# Substitutions in a nanobody against UPF0235 protein MB54_01215

Target, UPF0235 protein MB54_01215 from Actinomycetota: MSCILEVLVFPRASKNDVRYDHGVIKIRVNEAPVNGRANEAARKELAKALGLKRARVSVLTGTTARTKRFHIEGLNELEALSRLGR

Starting nanobody, numbered sequentially along its chain: QVQLQESGGGLVQAGGSLRLSCAGSGRLSSFYIVAWFRQAPGKEREFVSSISIDDGSTVYRDSVKGRFTIARDNAANAVYLQMNSLKPEDTAVYYCAAYGRSRYGFYWGQGTQVTVSS

Predicted starting complex, target first:
């Protein structure tokens, strides 16, 4: 099973974290939004927060826009959001 | 409601090329993202490449960068994956996925087999 998560990514943050509140997933990363570094950092943080291997989390959007879509293998959306809300 | 059909798979020698195509029963412009995934026997399905329909931006897994190209073919209402310099480790069933503009909607194709012999 798999799902899509829509995530707001905030680069150049003072720390890395993943927050889920009021239906919005926000990821802060201490990487600049260049050369895919922020996207890669966000992918790693999301996989960690979900308890998944990094290979199960893929960034589907290639732009530098803060709103990004991630493909998640191995969880449905309810399971994924449940893990993020712990 | 939307049906996706992959085509272009087959048997090819290492170093060869194949072009996969993903066509839908509806207009591809109604989607936000089209992507290719692949699954080899006994392995998990893995991301290969994606294209954003609105701006044409692309993402590739590192192992295929420079060898594979994803592009939209507006004339054929399709997205294709040009696969060059194929290696035996590229052997897999290739699936396309189309992602709706709503974050909840996406569709899988049935898959097309790619076999690269050494």
């Amino acid at each position: 099973m798999s799902c899509i998560l829509e995530v707001l990514v905030f680069p150049r943050a003072s720390k890395n974290d993943v927050r889920y509140d009021h239906g919005v997933i926000k990821i802060r990363v201490n990487e600049a939004p260049v050369n895919g570094r922020a996207n890669e950092a966000a992918r790693k943080e999301l996989a960690k927060a979900l308890g998944l291997k990094r290979a199960r989390v893929s960034v589907l959007t290639g732009t530098t826009a803060r709103t990004k879509r991630f493909h998640i293998e191995g969880l449905n959306e309810l399971e994924a959001l449940s893990r993020l809300g712990r | 409601q939307v049906q996706l059909q992959e085509s272009g798979g087959g048997l090819v020698q290492a170093g060869g090329s194949l072009r996969l195509s993903c066509a839908g029963s509806g207009r591809l412009s109604s989607f936000y993202i089209v992507a290719w995934f692949r699954q080899a026997p006994g392995k998990e399905r893995e991301f290969v490449s994606s294209i954003s329909i609105d701006d044409g931006s692309t993402v590739y897994r590192d192992s295929v960068k420079g060898r594979f190209t994803i592009a939209r073919d507006n004339a054929a209402n399709a997205v294709y994956l040009q696969m060059n310099s194929l290696k035996p480790e590229d052997t897999a069933v290739y699936y396309c996925a189309a992602y709706g503009r709503s974050r909840y909607g996406f569709y899988w194709g049935q898959g097309t087999q790619v076999t690269v012999s050494s």

Every structure here, and every verdict on whether binding rises, falls or holds, is computed rather than measured.

## 1. What happens when the nanobody's aspartate 55 goes to tryptophan, glycine 100 to glutamate and arginine 103 to glycine?

Result: The variant is a far poorer predicted binder than the starting design, our initial reference. In that reference, Asp55 in CDR2 grazes target Thr63, while in CDR3 the Gly100 backbone hydrogen-bonds to target Arg69 and Arg103 rests against target Glu6. The variant cannot be placed reliably on the target, and no single substitution can be blamed.

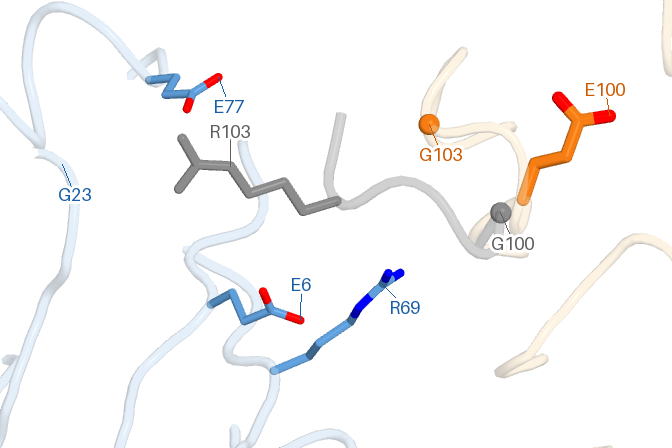
Arginine 103 to glycine and glycine 100 to glutamate, overlaid on the reference pose, with old side chains gray, new ones orange and target Glu6, Gly23, Arg69 and Glu77 blue. In every panel, a dashed line is a polar contact in that particular model; the text goes by what most predictions agree on, which may be fewer bonds.

## 2. How does the nanobody fare with isoleucine 33 to methionine and tyrosine 104 to lysine?

Result: Computed binding goes down sharply. In the reference, Ile33 in CDR1 lies against target Leu60 and Arg69, and Tyr104 in CDR3 against target Glu77. Lysine could in principle pair with that glutamate, but no dependable binding arrangement emerges. Both new side chains are long and flexible, and either could be responsible.

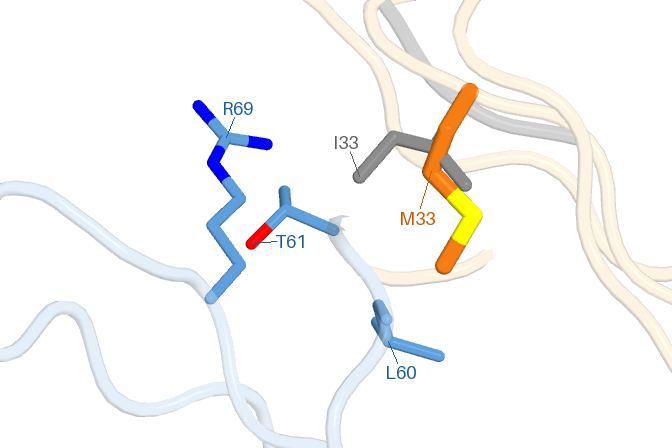
Isoleucine 33 to methionine, overlaid on the reference pose, with target Leu60, Thr61 and Arg69.

## 3. What do aspartate 55 to histidine, valine 59 to threonine and tyrosine 99 to histidine do together?

Result: They are expected to hurt badly. The nanobody's Tyr99, in CDR3, covers target Ile4 and Leu60 and hydrogen-bonds to target His71. Histidine is shorter and more polar, so it may do these jobs less well. The CDR2 substitutions also alter residues that meet target Thr63 and Thr61, and the variant's placement is too uncertain to separate the effects.

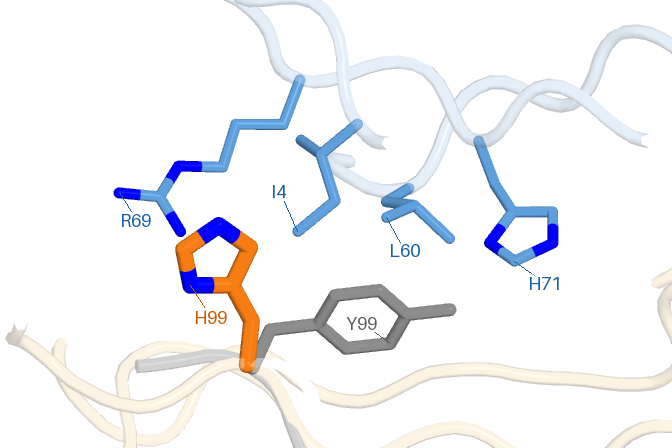
Tyrosine 99 to histidine, overlaid on the reference pose, with target Ile4, Leu60, Arg69 and His71.

## 4. What follows from tyrosine 99 to arginine with tyrosine 104 to leucine?

Result: This is expected to be a much weaker binder, and it has no trustworthy modelled complex. CDR3 gives up the ring that meets target Ile4, Leu60 and His71, and the one beside target Glu77. A positive charge at 99 may be unwelcome near hydrophobic residues and target Arg69, though this pair does not isolate that effect.

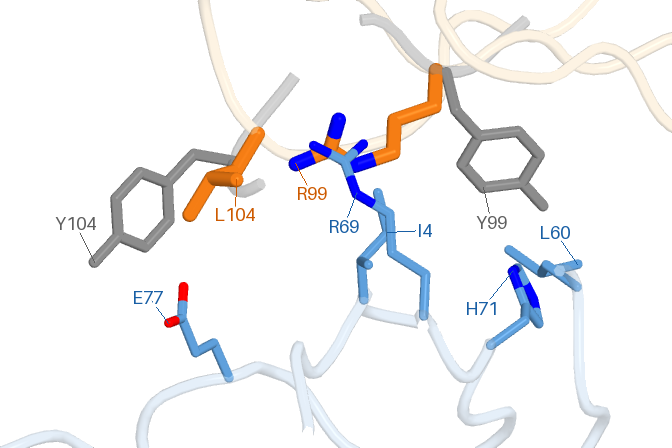
Tyrosine 99 to arginine and tyrosine 104 to leucine, overlaid on the reference pose, with target Ile4, Leu60, Arg69, His71 and Glu77.

## 5. What is the effect of serine 50 to valine alone?

Result: The substitution is predicted to be very harmful. Ser50, in the nanobody's CDR2, hydrogen-bonds to the backbone of target Leu60. Valine has no hydroxyl and adds branched bulk, and the variant finds no convincing fit. The likely lesson is that this spot needs a small side chain able to satisfy a polar backbone group.

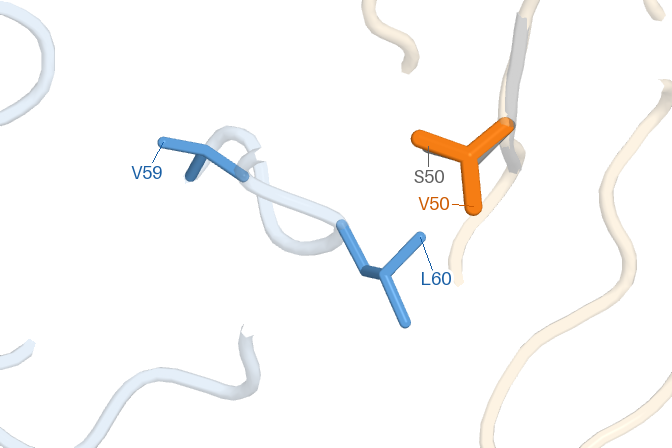
Serine 50 to valine, overlaid on the reference pose, with target Val59 and Leu60.

## 6. How do serine 102 to glycine and phenylalanine 106 to arginine affect binding?

Result: Computed binding drops steeply. In the reference CDR3, Ser102 only brushes target Arg69, but Phe106 spreads over Ser2, Cys3, Ile4 and His71 on the target's strands. Putting a charge on that largely nonpolar patch is a plausible cause, although glycine could also loosen the loop. The variant's own contacts cannot be read with confidence.

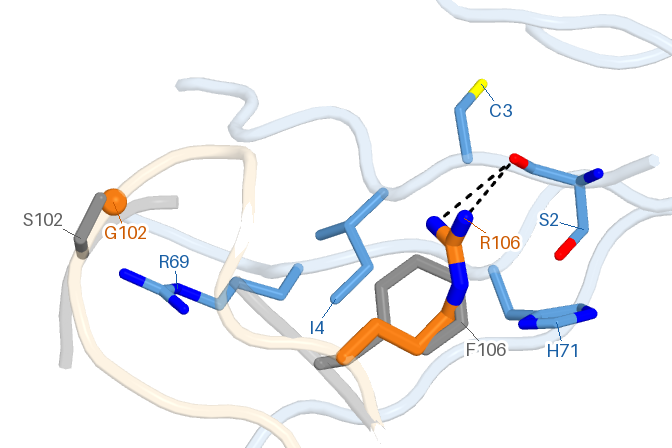
Phenylalanine 106 to arginine and serine 102 to glycine, with target Ser2, Cys3, Ile4, Arg69 and His71.

## 7. What about tyrosine 99 to lysine, glycine 100 to glutamine and phenylalanine 106 to leucine?

Result: The combination makes a far poorer predicted binder, with no reliable position on the target. CDR3 loses both rings that contact target Ile4 and His71, and gains a side chain where its backbone bonds to target Arg69. Leucine keeps position 106 hydrophobic, but its own effect is hidden among the others.

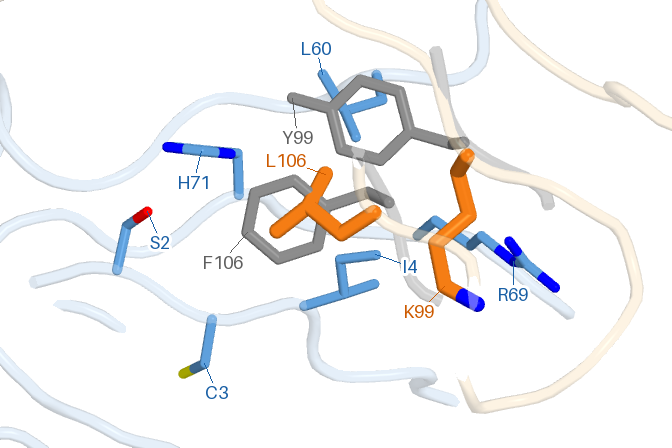
Tyrosine 99 to lysine and phenylalanine 106 to leucine, overlaid on the reference pose, with target Ser2, Cys3, Ile4, Leu60, Arg69 and His71.

## 8. Where do threonine 58 to leucine and serine 102 to aspartate lead?

Result: They are expected to hurt greatly. Thr58 in CDR2 and Ser102 in CDR3 lightly touch target Gly62 and Arg69, respectively, and neither replacement keeps a lasting contact. Aspartate forms no salt bridge with the arginine. The nanobody's Gly100 and Arg101 also lose their backbone hydrogen bonds to Arg69, which suggests that CDR3 has been disturbed.

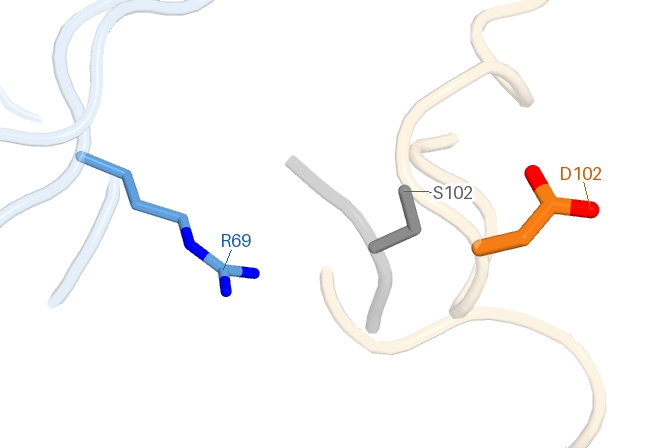
Serine 102 to aspartate, with target Arg69.

## 9. What does isoleucine 33 to alanine do by itself?

Result: It gives a better predicted binder and becomes the reference. Ile33 lay against target Leu60 and Arg69, whereas Ala33 just reaches target Thr61, which the nanobody's Tyr32 now also contacts. Nanobody Phe47 and Val59 lose their packing with target Leu60 and Thr61, and Gly100 loses its bond to Arg69. These contacts do not explain the gain; a smaller side chain may relieve crowding against the target's loop.

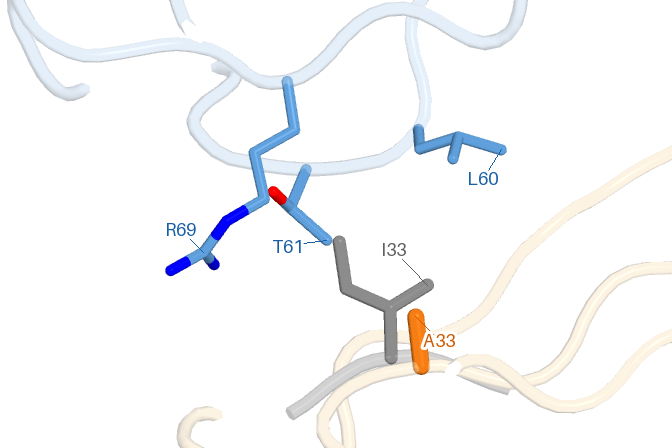
Isoleucine 33 to alanine, with target Leu60, Thr61 and Arg69.

## 10. What comes of valine 59 to threonine, tyrosine 99 to histidine and phenylalanine 106 to asparagine?

Result: The variant is expected to be a weaker binder. Nanobody Thr59 turns a glancing contact into packing and a hydrogen bond with the backbone of target Val59. However, His99 keeps target Ile4 and Leu60 but loses His71, Asn106 retains only a faint touch on Ile4, and framework Trp108 also leaves His71. The losses on the target's strands probably outweigh the new bond.

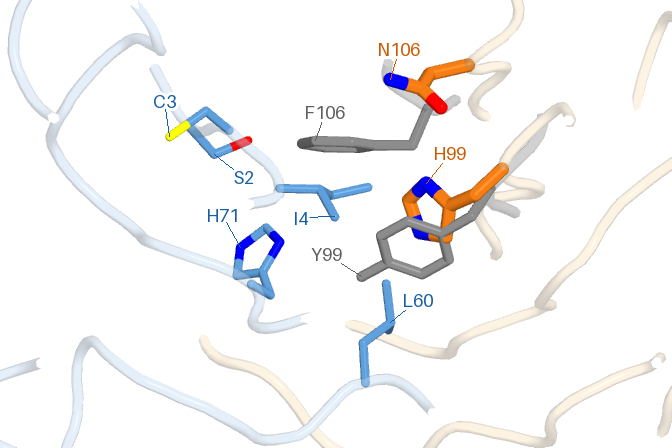
Tyrosine 99 to histidine and phenylalanine 106 to asparagine, with target Ser2, Cys3, Ile4, Leu60 and His71.

## 11. How does tyrosine 99 to isoleucine fare alone?

Result: Computed binding goes down a long way. In the reference, Tyr99 contacts target Ile4, Leu60 and His71 and hydrogen-bonds to the last of these. Isoleucine is hydrophobic, but it branches close to the backbone and lacks the ring and hydroxyl. No credible complex results, suggesting that hydrophobicity alone is not enough here.

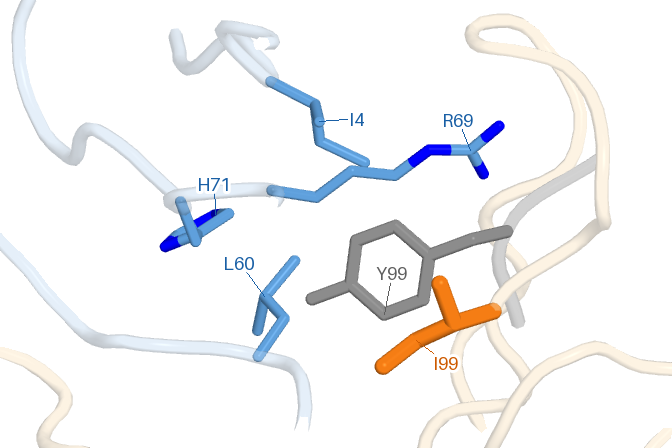
Tyrosine 99 to isoleucine, with target Ile4, Leu60, Arg69 and His71.

## 12. What happens with arginine 103 to isoleucine and tyrosine 104 to histidine?

Result: The pair is predicted to be harmless, with binding about level, and the reference stays. With Ala33 in place, neither original CDR3 residue holds a persistent target contact. Ile103 makes none either, and His104 only skims target Ile4. In this pose there seems to be little to gain or lose at these positions.

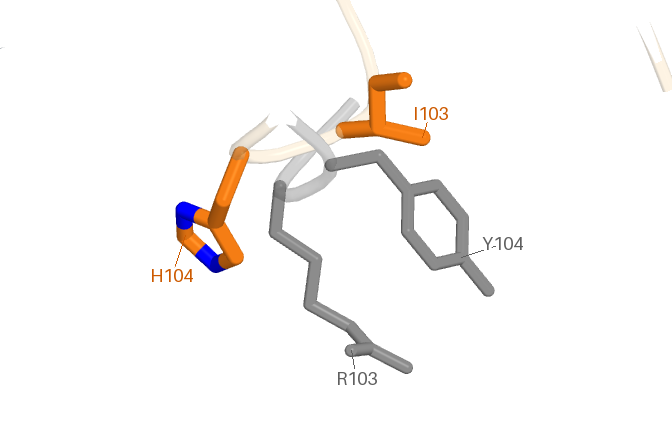
Arginine 103 to isoleucine and tyrosine 104 to histidine, with no target residue near enough to draw.

## 13. What is the effect of serine 52 to glycine, tyrosine 99 to serine and arginine 103 to isoleucine?

Result: Computed binding goes up, and all three pass into the new reference. The nanobody shifts on the target. Ser99 gives up tyrosine's packing and its bond to target His71, merely brushing Leu60 and Arg69, while Ile103 now settles against target Ile4 and Arg69.

In CDR2, Gly52 lightly touches target Leu60 as well as the Thr61 that serine reached, and Ser57 gains packing and a hydrogen bond with the backbone of target Gly62. Nanobody Ala33 meets Leu60, and Phe106 leaves target Ser2. Smaller side chains may permit this new seating, but none of the three can be credited alone.

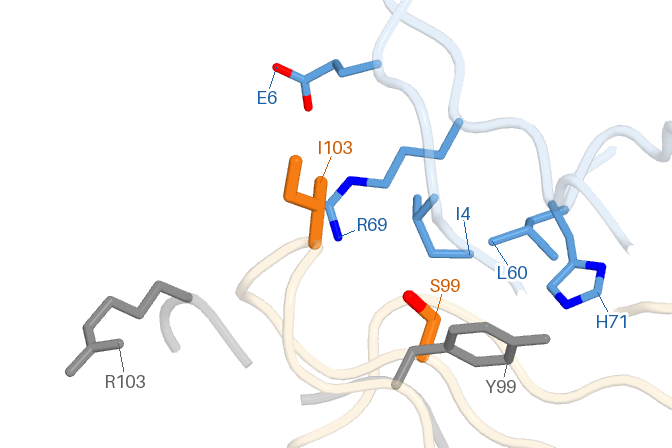
Tyrosine 99 to serine and arginine 103 to isoleucine, with target Ile4, Glu6, Leu60, Arg69 and His71.

## 14. What follows from isoleucine 51 to leucine with glycine 100 to isoleucine?

Result: The variant is a much poorer predicted binder and cannot be positioned with confidence. In the reference, Ile51 in CDR2 grazes target Leu60, and the Gly100 backbone is again bonded to target Arg69. Glycine allows backbone shapes that isoleucine resists, which may matter here. Every replacement of Gly100 so far has fared badly, though always alongside other substitutions.

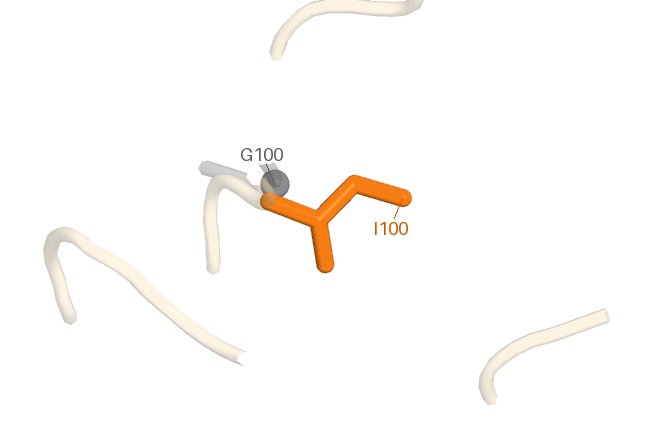
Glycine 100 to isoleucine, overlaid on the reference pose, with no target residue near enough to draw.

## 15. How does the nanobody respond to serine 99 to tyrosine and phenylalanine 106 to methionine?

Result: The pair is expected to help, and this variant becomes the reference. Where serine made only light contacts, Tyr99 again covers target Ile4 and Leu60 and hydrogen-bonds to His71. Met106 keeps phenylalanine's contacts with target Ile4 and His71 and adds Cys3, as suits a flexible nonpolar chain. Nanobody Tyr32 takes over from Ala33 against Leu60. Both substitutions plausibly contribute, but their shares are unknown.

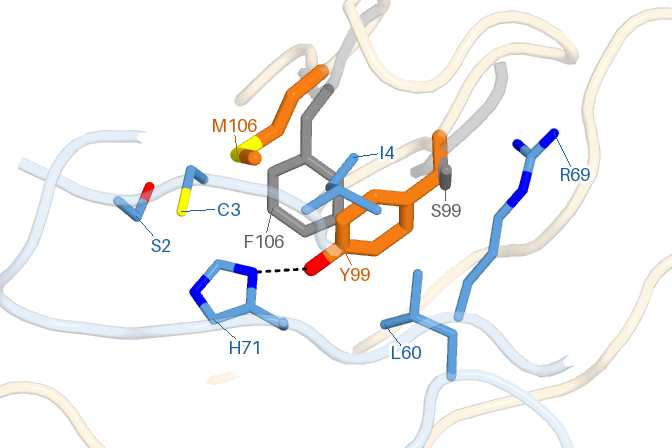
Phenylalanine 106 to methionine and serine 99 to tyrosine, with target Ser2, Cys3, Ile4, Leu60, Arg69 and His71.

## 16. What does alanine 33 to tryptophan do?

Result: It is predicted to be severely harmful. The nanobody's Ala33 sits just within reach of target Leu60 and Thr61, and with tryptophan there the complex no longer takes a dependable form. The large ring probably has too little room, consistent with alanine's earlier advantage over isoleucine.

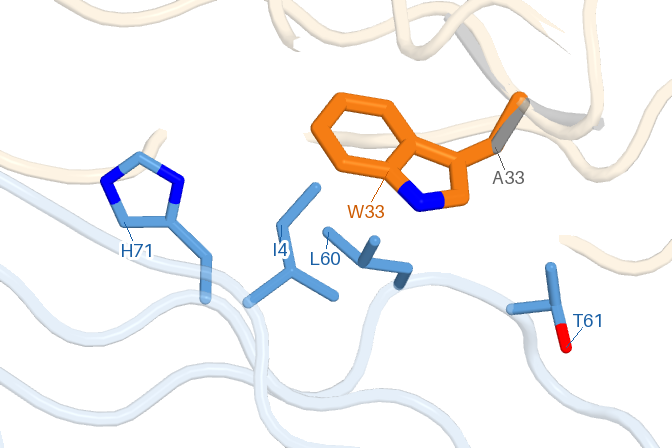
Alanine 33 to tryptophan, overlaid on the reference pose, with target Ile4, Leu60, Thr61 and His71.

## 17. And what of tyrosine 99 to leucine?

Result: This is expected to be a far weaker binder, with no well-defined placement. Leucine might suit target Ile4 and Leu60, but it cannot replace the nanobody's hydrogen bond to target His71. Serine was accommodated here with other substitutions and a shifted pose, so tyrosine is not indispensable. A branched hydrophobic residue, however, seems a poor stand-in.

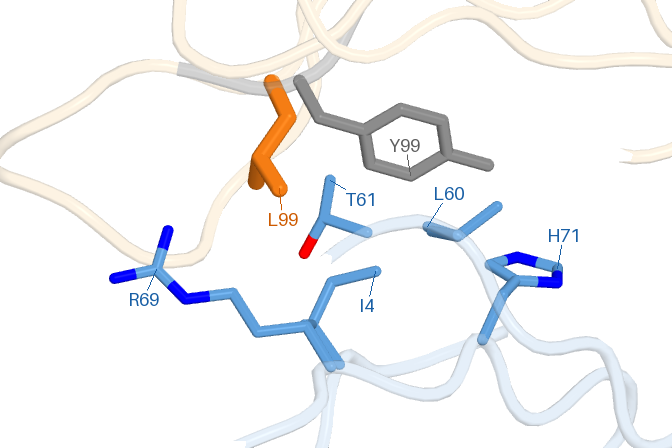
Tyrosine 99 to leucine, with target Ile4, Leu60, Thr61, Arg69 and His71.

## What does this target want from a binder?

The best design is variant 15, a far better predicted binder than the start, with a confidently modelled interface. It carries isoleucine 33 to alanine, serine 52 to glycine, arginine 103 to isoleucine and phenylalanine 106 to methionine.

Its sequence is: QVQLQESGGGLVQAGGSLRLSCAGSGRLSSFYAVAWFRQAPGKEREFVSSIGIDDGSTVYRDSVKGRFTIARDNAANAVYLQMNSLKPEDTAVYYCAAYGRSIYGMYWGQGTQVTVSS

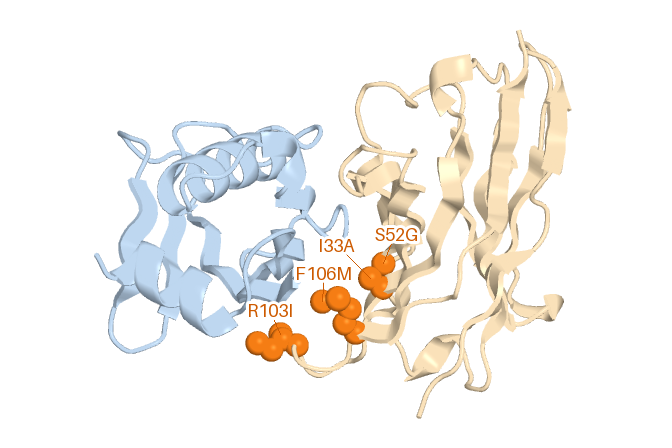
The final complex, with the target pale blue, the nanobody pale orange and side chains that differ from the start as orange spheres.

The predictions favor covering target Ile4, Leu60 and His71 with aromatic and nonpolar side chains. Nanobody Tyr99 combines packing with a hydrogen bond to His71, supported by Ile103, Met106 and framework Phe37 and Trp108.

Along the target's Leu60 to Thr63 loop, they favor small residues: Ala33, Gly52, and serines at 50 and 57 that bond to the target backbone. Nanobody Tyr32 and Val59 add packing there. The backbones of nanobody Gly100 and Arg101 hold target Arg69, and Tyr104 hydrogen-bonds to target Glu77. Framework Glu44 and Arg45 form salt bridges with target Arg56 and Glu73, although neither was varied.

The clearest things to avoid, from single substitutions, are bulk at nanobody position 33, valine at 50, and isoleucine or leucine at 99. Combined substitutions also argue, less firmly, against replacing Gly100, a positive charge at 99, and a polar or charged residue at 106.